Biochemist: How does the starting design, a 65-residue minibinder, sit on its target, a class IV adenylate cyclase from Acidobacteriota?

Binder: MTLEERLEARRSALTKEVSEILQEAENNPDMTPEEKARAGDRVQELWEAIHEVRRLIREARRAAS

Target: MSGSNREVEVKLRFDSPEDALKRLGSVGAVESTPRSFEDNILFDRAHDPLHQTRRALRLRRVGDRAVVTYKGPLEGDHRYKVRVEHETAVDDGDAAERILHALGYEPHWRYQKYRTEFSLGALHVCLDETPLGCFVELEGAPDEIDRAAERLGFSVDDYVTASYRKLLELEAGRQGRRPWDLLFEPEDATS

The predicted pose of the binder on its target:
Amino acid sequence: MSGSNREVEVKLRFDSPEDALKRLGSVGAVESTPRSFEDNILFDRAHDPLHQTRRALRLRRVGDRAVVTYKGPLEGDHRYKVRVEHETAVDDGDAAERILHALGYEPHWRYQKYRTEFSLGALHVCLDETPLGCFVELEGAPDEIDRAAERLGFSVDDYVTASYRKLLELEAGRQGRRPWDLLFEPEDATS
Amino acid sequence: MTLEERLEARRSALTKEVSEILQEAENNPDMTPEEKARAGDRVQELWEAIHEVRRLIREARRAAS
Repeated sequence: MSGSNREVEVKLRFDSPEDALKRLGSVGAVESTPRSFEDNILFDRAHDPLHQTRRALRLRRVGDRAVVTYKGPLEGDHRYKVRVEHETAVDDGDAAERILHALGYEPHWRYQKYRTEFSLGALHVCLDETPLGCFVELEGAPDEIDRAAERLGFSVDDYVTASYRKLLELEAGRQGRRPWDLLFEPEDATS
Repeated sequence: MTLEERLEARRSALTKEVSEILQEAENNPDMTPEEKARAGDRVQELWEAIHEVRRLIREARRAAS
């Protein structure tokens, strides 16, 4: 589990999960975690809101597991998404949620995705199927990210560094809907 | 410039525009509903164009091999 270091990542948008799987396989990426459904809630507060300083507090549920993540403000270089990240698993996600609520936090945003994880050299690679489409996240050292992206057929100009929260926020705006309304239905696989 | 090189330049210009829109949006926590809709419409339009250009690049590469 990645801990309290600076997270460096980019997203690459693919036409489909099938195309992404084929291309990841061709460059030697090895599946490390099978496809899993993720249900993510971002919490914020009215007093000193995290979003105003581009911070985030997330509770992620995957099956019966729960993970709390704090993400610090986005940093410097626009080429990669860079921020401090502190993350820990919790035994009881409902209790964690009650603790956050007692501290003045409330759910502000919810997003769901199917995620498959891979290793490619020292990189952590994720295939994400979201309501907005298919993305591959490359996380690791900038030089390794760039080399892997090139092998996958992408250049630096193709990098998406926006958060899923922002991407879904824009899509909800395009549809005239609130962000919370863009959840998967069980049979709405993004295939 | 070859056809493939022209198509890659077009793809790059389109993806740069997406990146600029998304970076501006990420830096604005107080976007209005109208601003979100406009940015969302443009990003979707650009992603559709990028998809088509990528298809054409693949066709150009197969034809050249």

Structural biologist: Every structure and effect on binding here is computed, not measured. Binder helix 1 runs from target Asp157 and Asp158 toward target Leu167 and Leu170. After a loop, helix 2 returns past target Arg174, Arg13 and Asp15. This design begins as the current lead.

Biochemist: Take binder Ala25 to Trp, Asp41 to Glu and Arg54 to Val.

Structural biologist: Ala25 rests against target Lys166 and Leu170, Asp41 meets target Arg174, and binder Arg54 links target Arg13 and Asp158. The design comes out far behind in the prediction, with no reliable placement. Crowding at 25 or a lost salt bridge could be responsible.

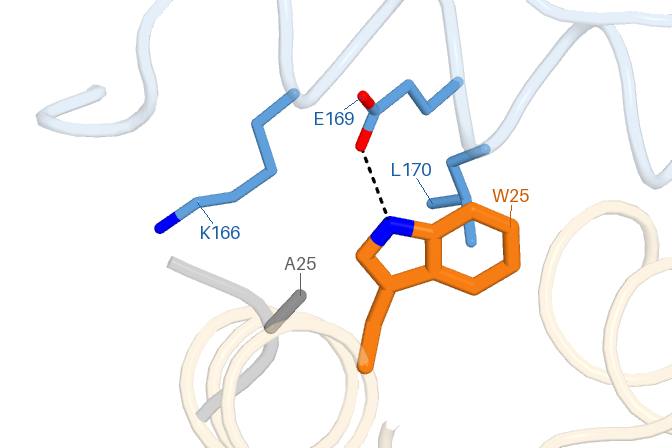
Ala25 to Trp (old side chain gray, new orange) beside target Lys166, Glu169 and Leu170 (blue). Dashes in these pictures mark polar contacts in a single prediction; the text follows the consensus of the predictions, so the two can differ.

Biochemist: What about Gln23 to Thr, Glu26 to Leu and Arg58 to Glu?

Structural biologist: The originals make polar contacts with target His78, Ser163 and Asp15, respectively. Replacing them is predicted to be very damaging. The complex is too uncertain to show why.

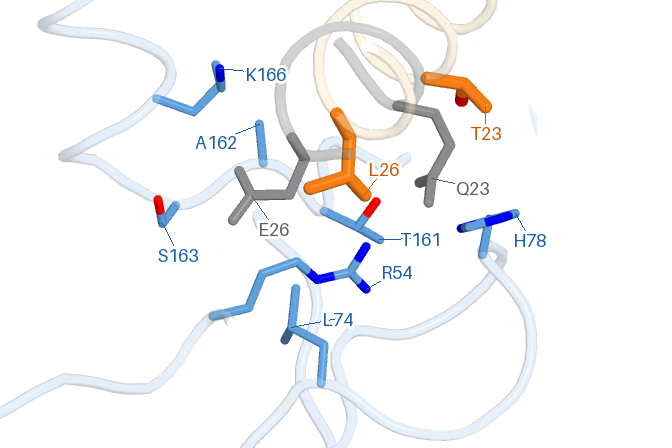
Glu26 to Leu and Gln23 to Thr near target Leu74, His78 and Ser163.

Biochemist: And Lys36 to Tyr, Asp41 to Ala and His51 to Phe, along helix 2?

Structural biologist: Lys36 pairs with target Glu169, Asp41 touches target Arg174, and His51 hydrogen-bonds to target Asp15. This design outperforms in silico and becomes the current lead. Tyr36 hydrogen-bonds to target Lys166 and Glu169 while covering Leu170, Ala41 hardly reaches the target, and Phe51 lies against target Arg13 and Asp15. The rings plausibly bury more surface, though this design alone cannot apportion credit.

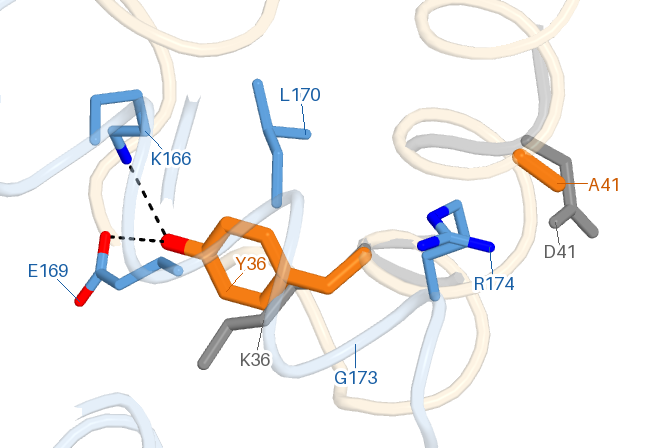
Lys36 to Tyr and Asp41 to Ala with target Lys166, Glu169, Leu170 and Arg174.

Biochemist: Ser19 to Lys, Asn28 to Asp and Gly40 to Asp?

Structural biologist: Ser19 hydrogen-bonds to target Asp157, the Asn28 backbone to target Lys166, and Gly40 grazes target Leu170 and Arg174. The result is far inferior by the score, without a trustworthy pose. One possibility is that a carboxylate at 40 fits poorly beside the target leucine.

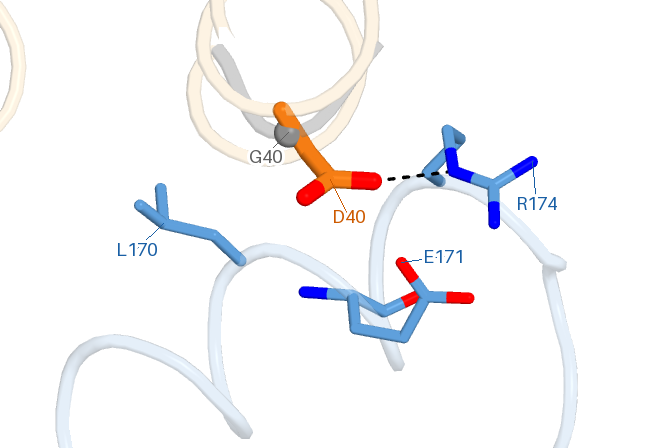
Gly40 to Asp near target Leu170, Glu171 and Arg174.

Biochemist: How do Val43 to Leu and Arg58 to Asp fare?

Structural biologist: Val43 has no lasting target contact, while Arg58 pairs with target Asp15. The combination is computed to be favorable, and both mutations join the current lead. Leu43 brushes target Leu170, and Asp58 forms a salt bridge with target Arg23. Switching partners may seat helix 2 better, since Phe51 now also reaches target Phe14, but the leucine could contribute too.

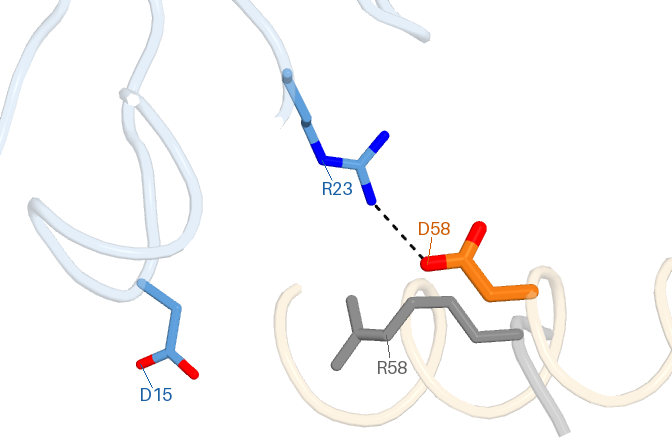
Arg58 to Asp with target Asp15 and Arg23.

Biochemist: Glu26 to Ile, Arg55 to His and Asp58 to Tyr?

Structural biologist: Glu26 touches target Arg54 and Lys166, Arg55 has no steady partner, and Asp58 holds target Arg23. The set is predicted to be tolerated, leaving the current lead in place. Ile26 meets target Ala162 and Tyr58 hydrogen-bonds to target Lys22, perhaps offsetting the lost salt bridge.

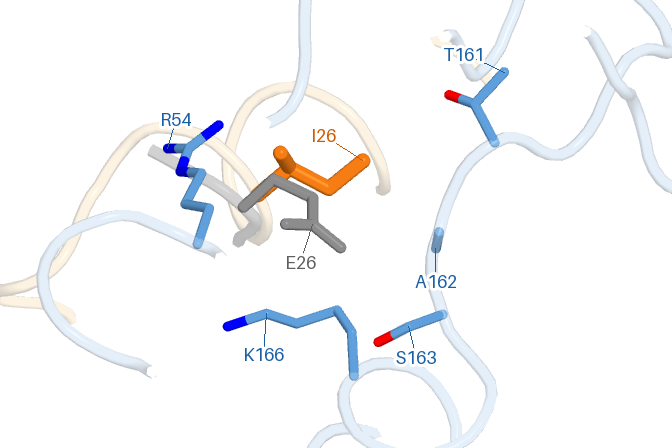
Glu26 to Ile near target Arg54, Ala162 and Lys166.

Biochemist: What does Phe51 to His do alone?

Structural biologist: Phe51 covers target Arg13, Phe14 and Asp15. The reversion underperforms in silico. Histidine offers only a hydrogen bond to target Asp15, suggesting that broad nonpolar packing is worth more here.

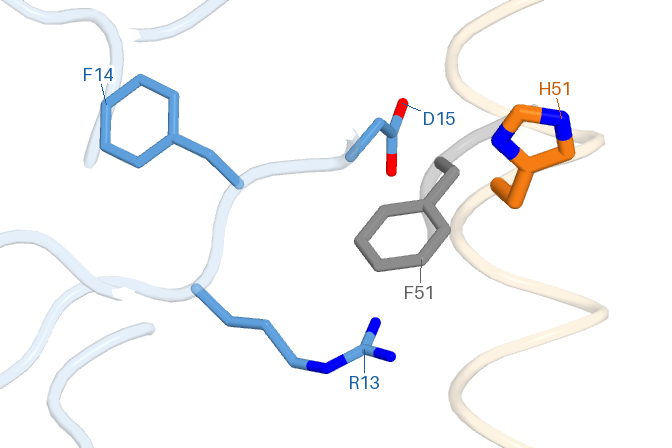
Phe51 to His beside target Arg13, Phe14 and Asp15.

Biochemist: And Glu26 to Tyr together with Phe51 to His?

Structural biologist: Glu26 sits by target Arg54 and Lys166, and Phe51 on that same patch. This pair comes out far behind the current lead in the prediction. Tyr26 reaches target Leu74 and His78, and His51 bonds to target Asp15, but binder Asp58 loses its salt bridge. Tyrosine seems to add to the cost, perhaps by shifting the binder.

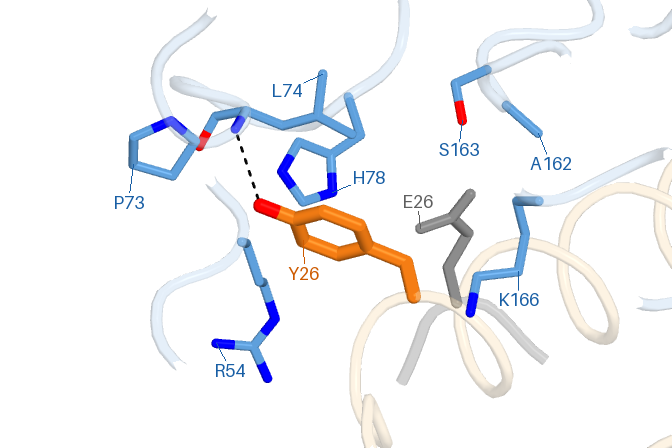
Glu26 to Tyr among target Arg54, Leu74 and His78.

Biochemist: Tyr36 to Leu, Ala37 to Asp and Phe51 to Arg?

Structural biologist: Tyr36 bonds to target Lys166 and Glu169, Ala37 skims target Gly173 and Arg174, and Phe51 spans target residues 13 to 15. The design is computed to be strongly unfavorable. Leu36 still packs but loses the hydrogen bonds, Asp37 stays peripheral, and Arg51 pairs with target Asp15. That charge pair apparently cannot replace what the rings supply.

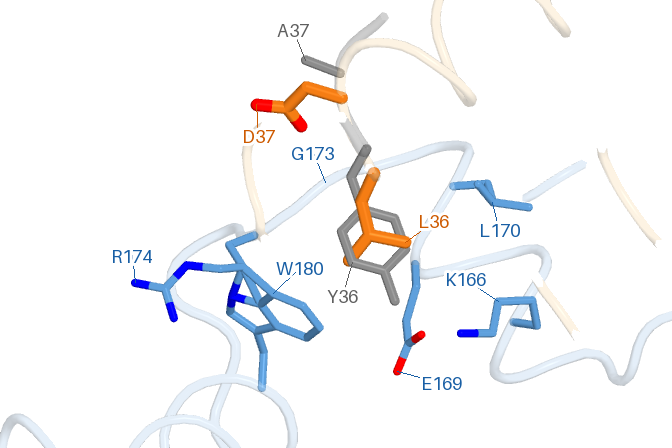
Tyr36 to Leu and Ala37 to Asp near target Lys166, Glu169, Leu170 and Arg174.

Biochemist: What about Gln44 to Leu?

Structural biologist: Gln44, in helix 2, leans on target Arg174. The mutation is predicted to be highly damaging. Leucine keeps that contact, although binder Arg54 loses its hydrogen bond to target Gly153. The charged surroundings may prefer an amide, but the contacts do not explain so large a drop.

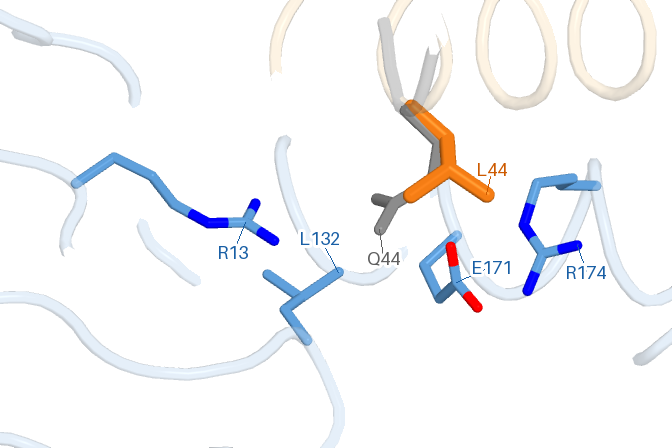
Gln44 to Leu with target Arg13, Leu132, Glu171 and Arg174.

Biochemist: Ser19 to Asp, Glu26 to Lys and Asn28 to Gln?

Structural biologist: Ser19 now lightly touches target Asp157 and Tyr159, Glu26 contacts target Arg54 and Lys166, and Asn28 lacks a stable partner. The design underperforms badly in silico and has no dependable binding geometry. Both new charges would face like charges, so repulsion is a reasonable guess.

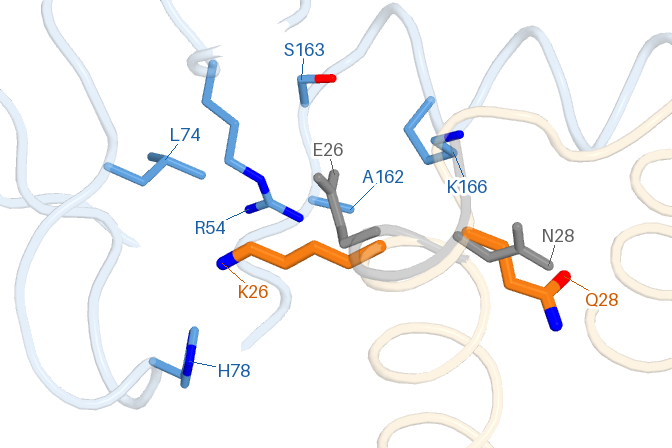
Glu26 to Lys and Asn28 to Gln, overlaid on the earlier design's pose, near target Arg54 and Lys166.

Biochemist: Leu22 to Gln, Ala25 to Tyr and Tyr36 to Trp?

Structural biologist: Leu22 nestles against target Val160 and Leu167, while Ala25 and Tyr36 both engage target Lys166 and Leu170. By the score, this one is greatly inferior. Gln22 trades its packing for a bond to the target Tyr159 backbone, and the larger rings pack but lose the hydrogen bonds at their positions. Any of those losses could matter.

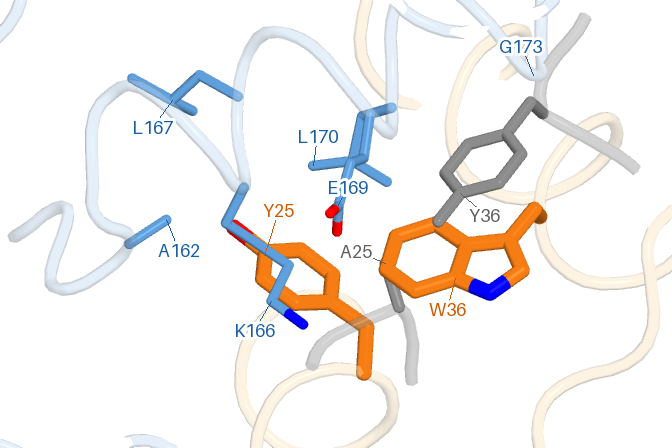
Tyr36 to Trp and Ala25 to Tyr around target Lys166, Glu169 and Leu170.

Biochemist: And Met31 to Phe, in the loop?

Structural biologist: Met31 only just reaches target Leu170. The design comes out about level in the prediction, so methionine stays. Phe31 makes no persistent target contact, suggesting that this position contributes little.

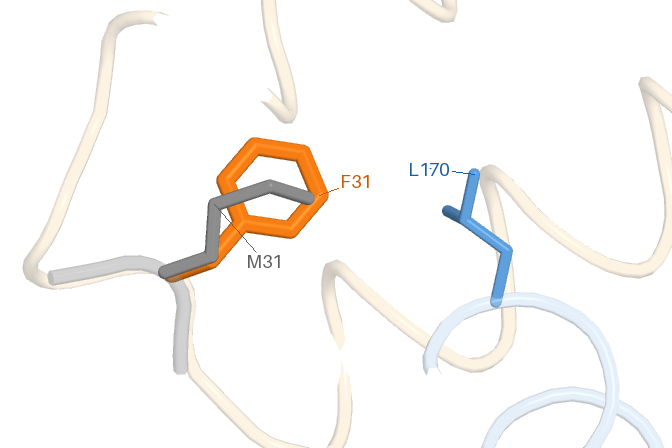
Met31 to Phe near target Leu170.

Biochemist: Arg11 to Gln, Phe51 to Val and Arg55 to His?

Structural biologist: Arg11 pairs with target Asp158, Phe51 covers the patch around target Phe14, and Arg55 is unengaged. The set is computed to be unfavorable. None of the replacements holds a target contact, and the losses at 11 and 51 are the likeliest causes.

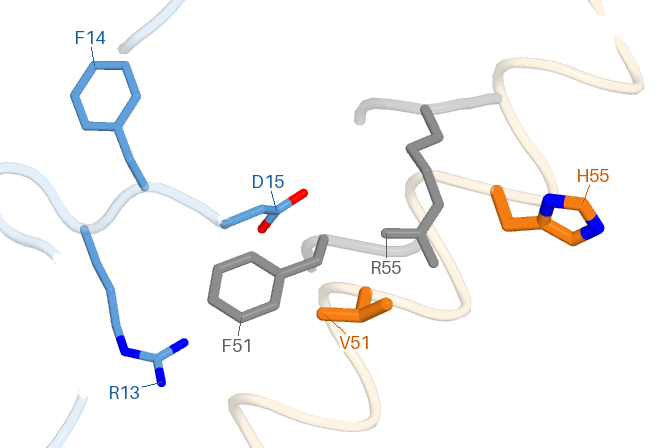
Phe51 to Val and Arg55 to His with target Arg13, Phe14 and Asp15.

Biochemist: What happens with Thr15 to Ser?

Structural biologist: Thr15, in helix 1, hydrogen-bonds to target Asp157 and Asp158. The mutation is predicted to be advantageous and enters the current lead. Ser15 fits against both aspartates, bonding only to Asp158, and binder Lys16 gains contact with target Asp157. Removing the methyl group may let the helix settle closer.

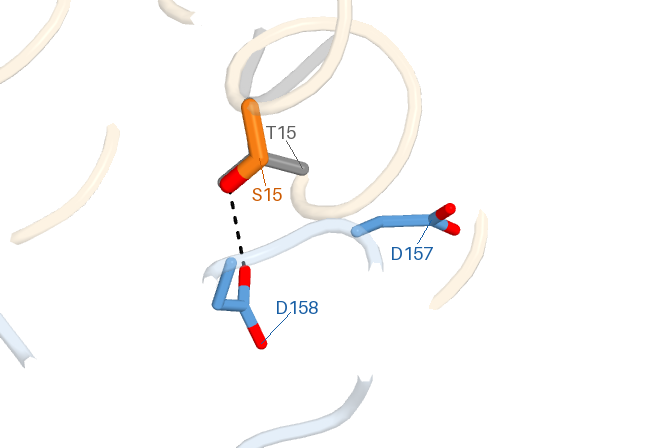
Thr15 to Ser beside target Asp157 and Asp158.

Biochemist: Phe51 to Trp?

Structural biologist: Phe51 still lies across target Arg13, Phe14 and Asp15. Tryptophan comes out behind in the prediction. It touches and hydrogen-bonds to target Asp15 alone, so the larger ring probably fits the patch less well.

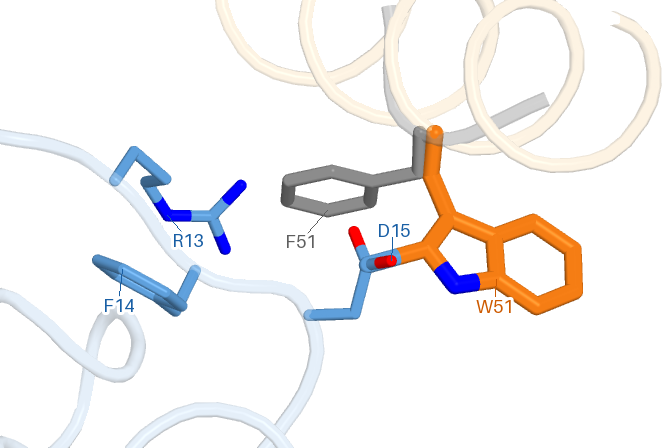
Phe51 to Trp beside target Arg13, Phe14 and Asp15.

Biochemist: And binder Leu22 to Met with Arg54 to Ala?

Structural biologist: Leu22 now contacts target Ala162 and Leu167. Binder Arg54 bonds to the target Gly153 backbone, rests on target Phe154 and pairs with target Asp158. The design underperforms heavily in silico. Met22 preserves the packing and adds target Val160, whereas Ala54 loses every contact, which points to the missing arginine without isolating it.

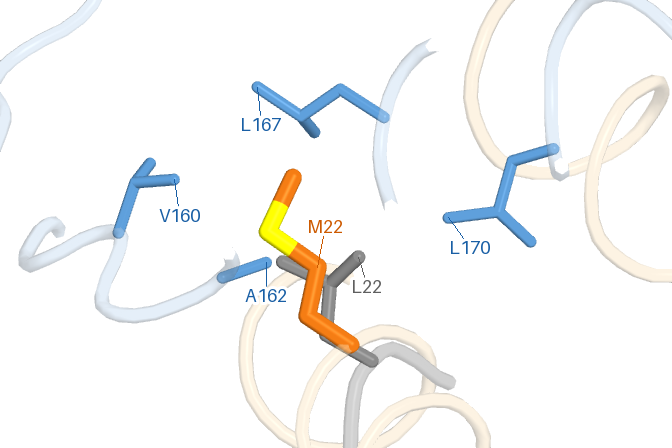
Leu22 to Met among target Val160, Ala162 and Leu167.

Biochemist: Which design is best overall?

Structural biologist: The one carrying Thr15 to Ser, Lys36 to Tyr, Asp41 to Ala, Val43 to Leu, His51 to Phe and Arg58 to Asp. It is far superior to the start by the score, with a confidently predicted interface.

Sequence: MTLEERLEARRSALSKEVSEILQEAENNPDMTPEEYARAGARLQELWEAIFEVRRLIDEARRAAS

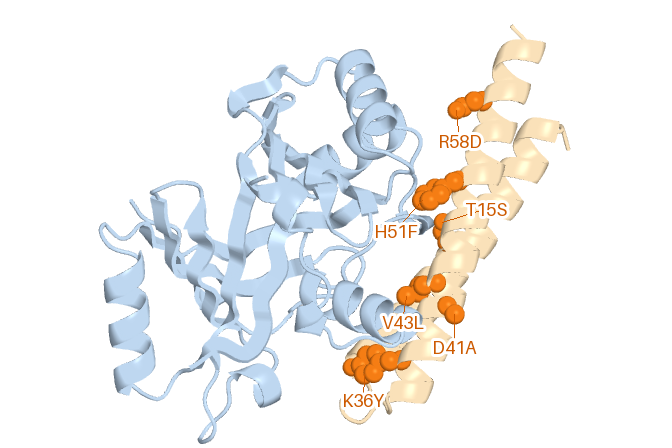
The whole final complex, with the target pale blue, the binder pale orange and side chains that differ from the start as orange spheres.

Biochemist: So what does this target want from a binder?

Structural biologist: The predictions favor phenylalanine at binder position 51 over histidine or tryptophan, glutamine at 44 over leucine, and serine at 15 over threonine. Single mutations support each of those preferences.

With less certainty, since the mutations come in groups, they favor binder Arg11 and Arg54 around target Asp158, and an acid at 58 facing target Arg23. Along the target helix bearing Lys166, Leu167 and Leu170, they favor nonpolar binder residues at 22 and 43, a small one at 25, and a tyrosine at 36 that both packs and hydrogen-bonds. Binder positions 31 and 55 look more permissive. The predictions argue against putting like charges face to face, adding bulk at 25, or trading fitted nonpolar packing for an isolated polar contact.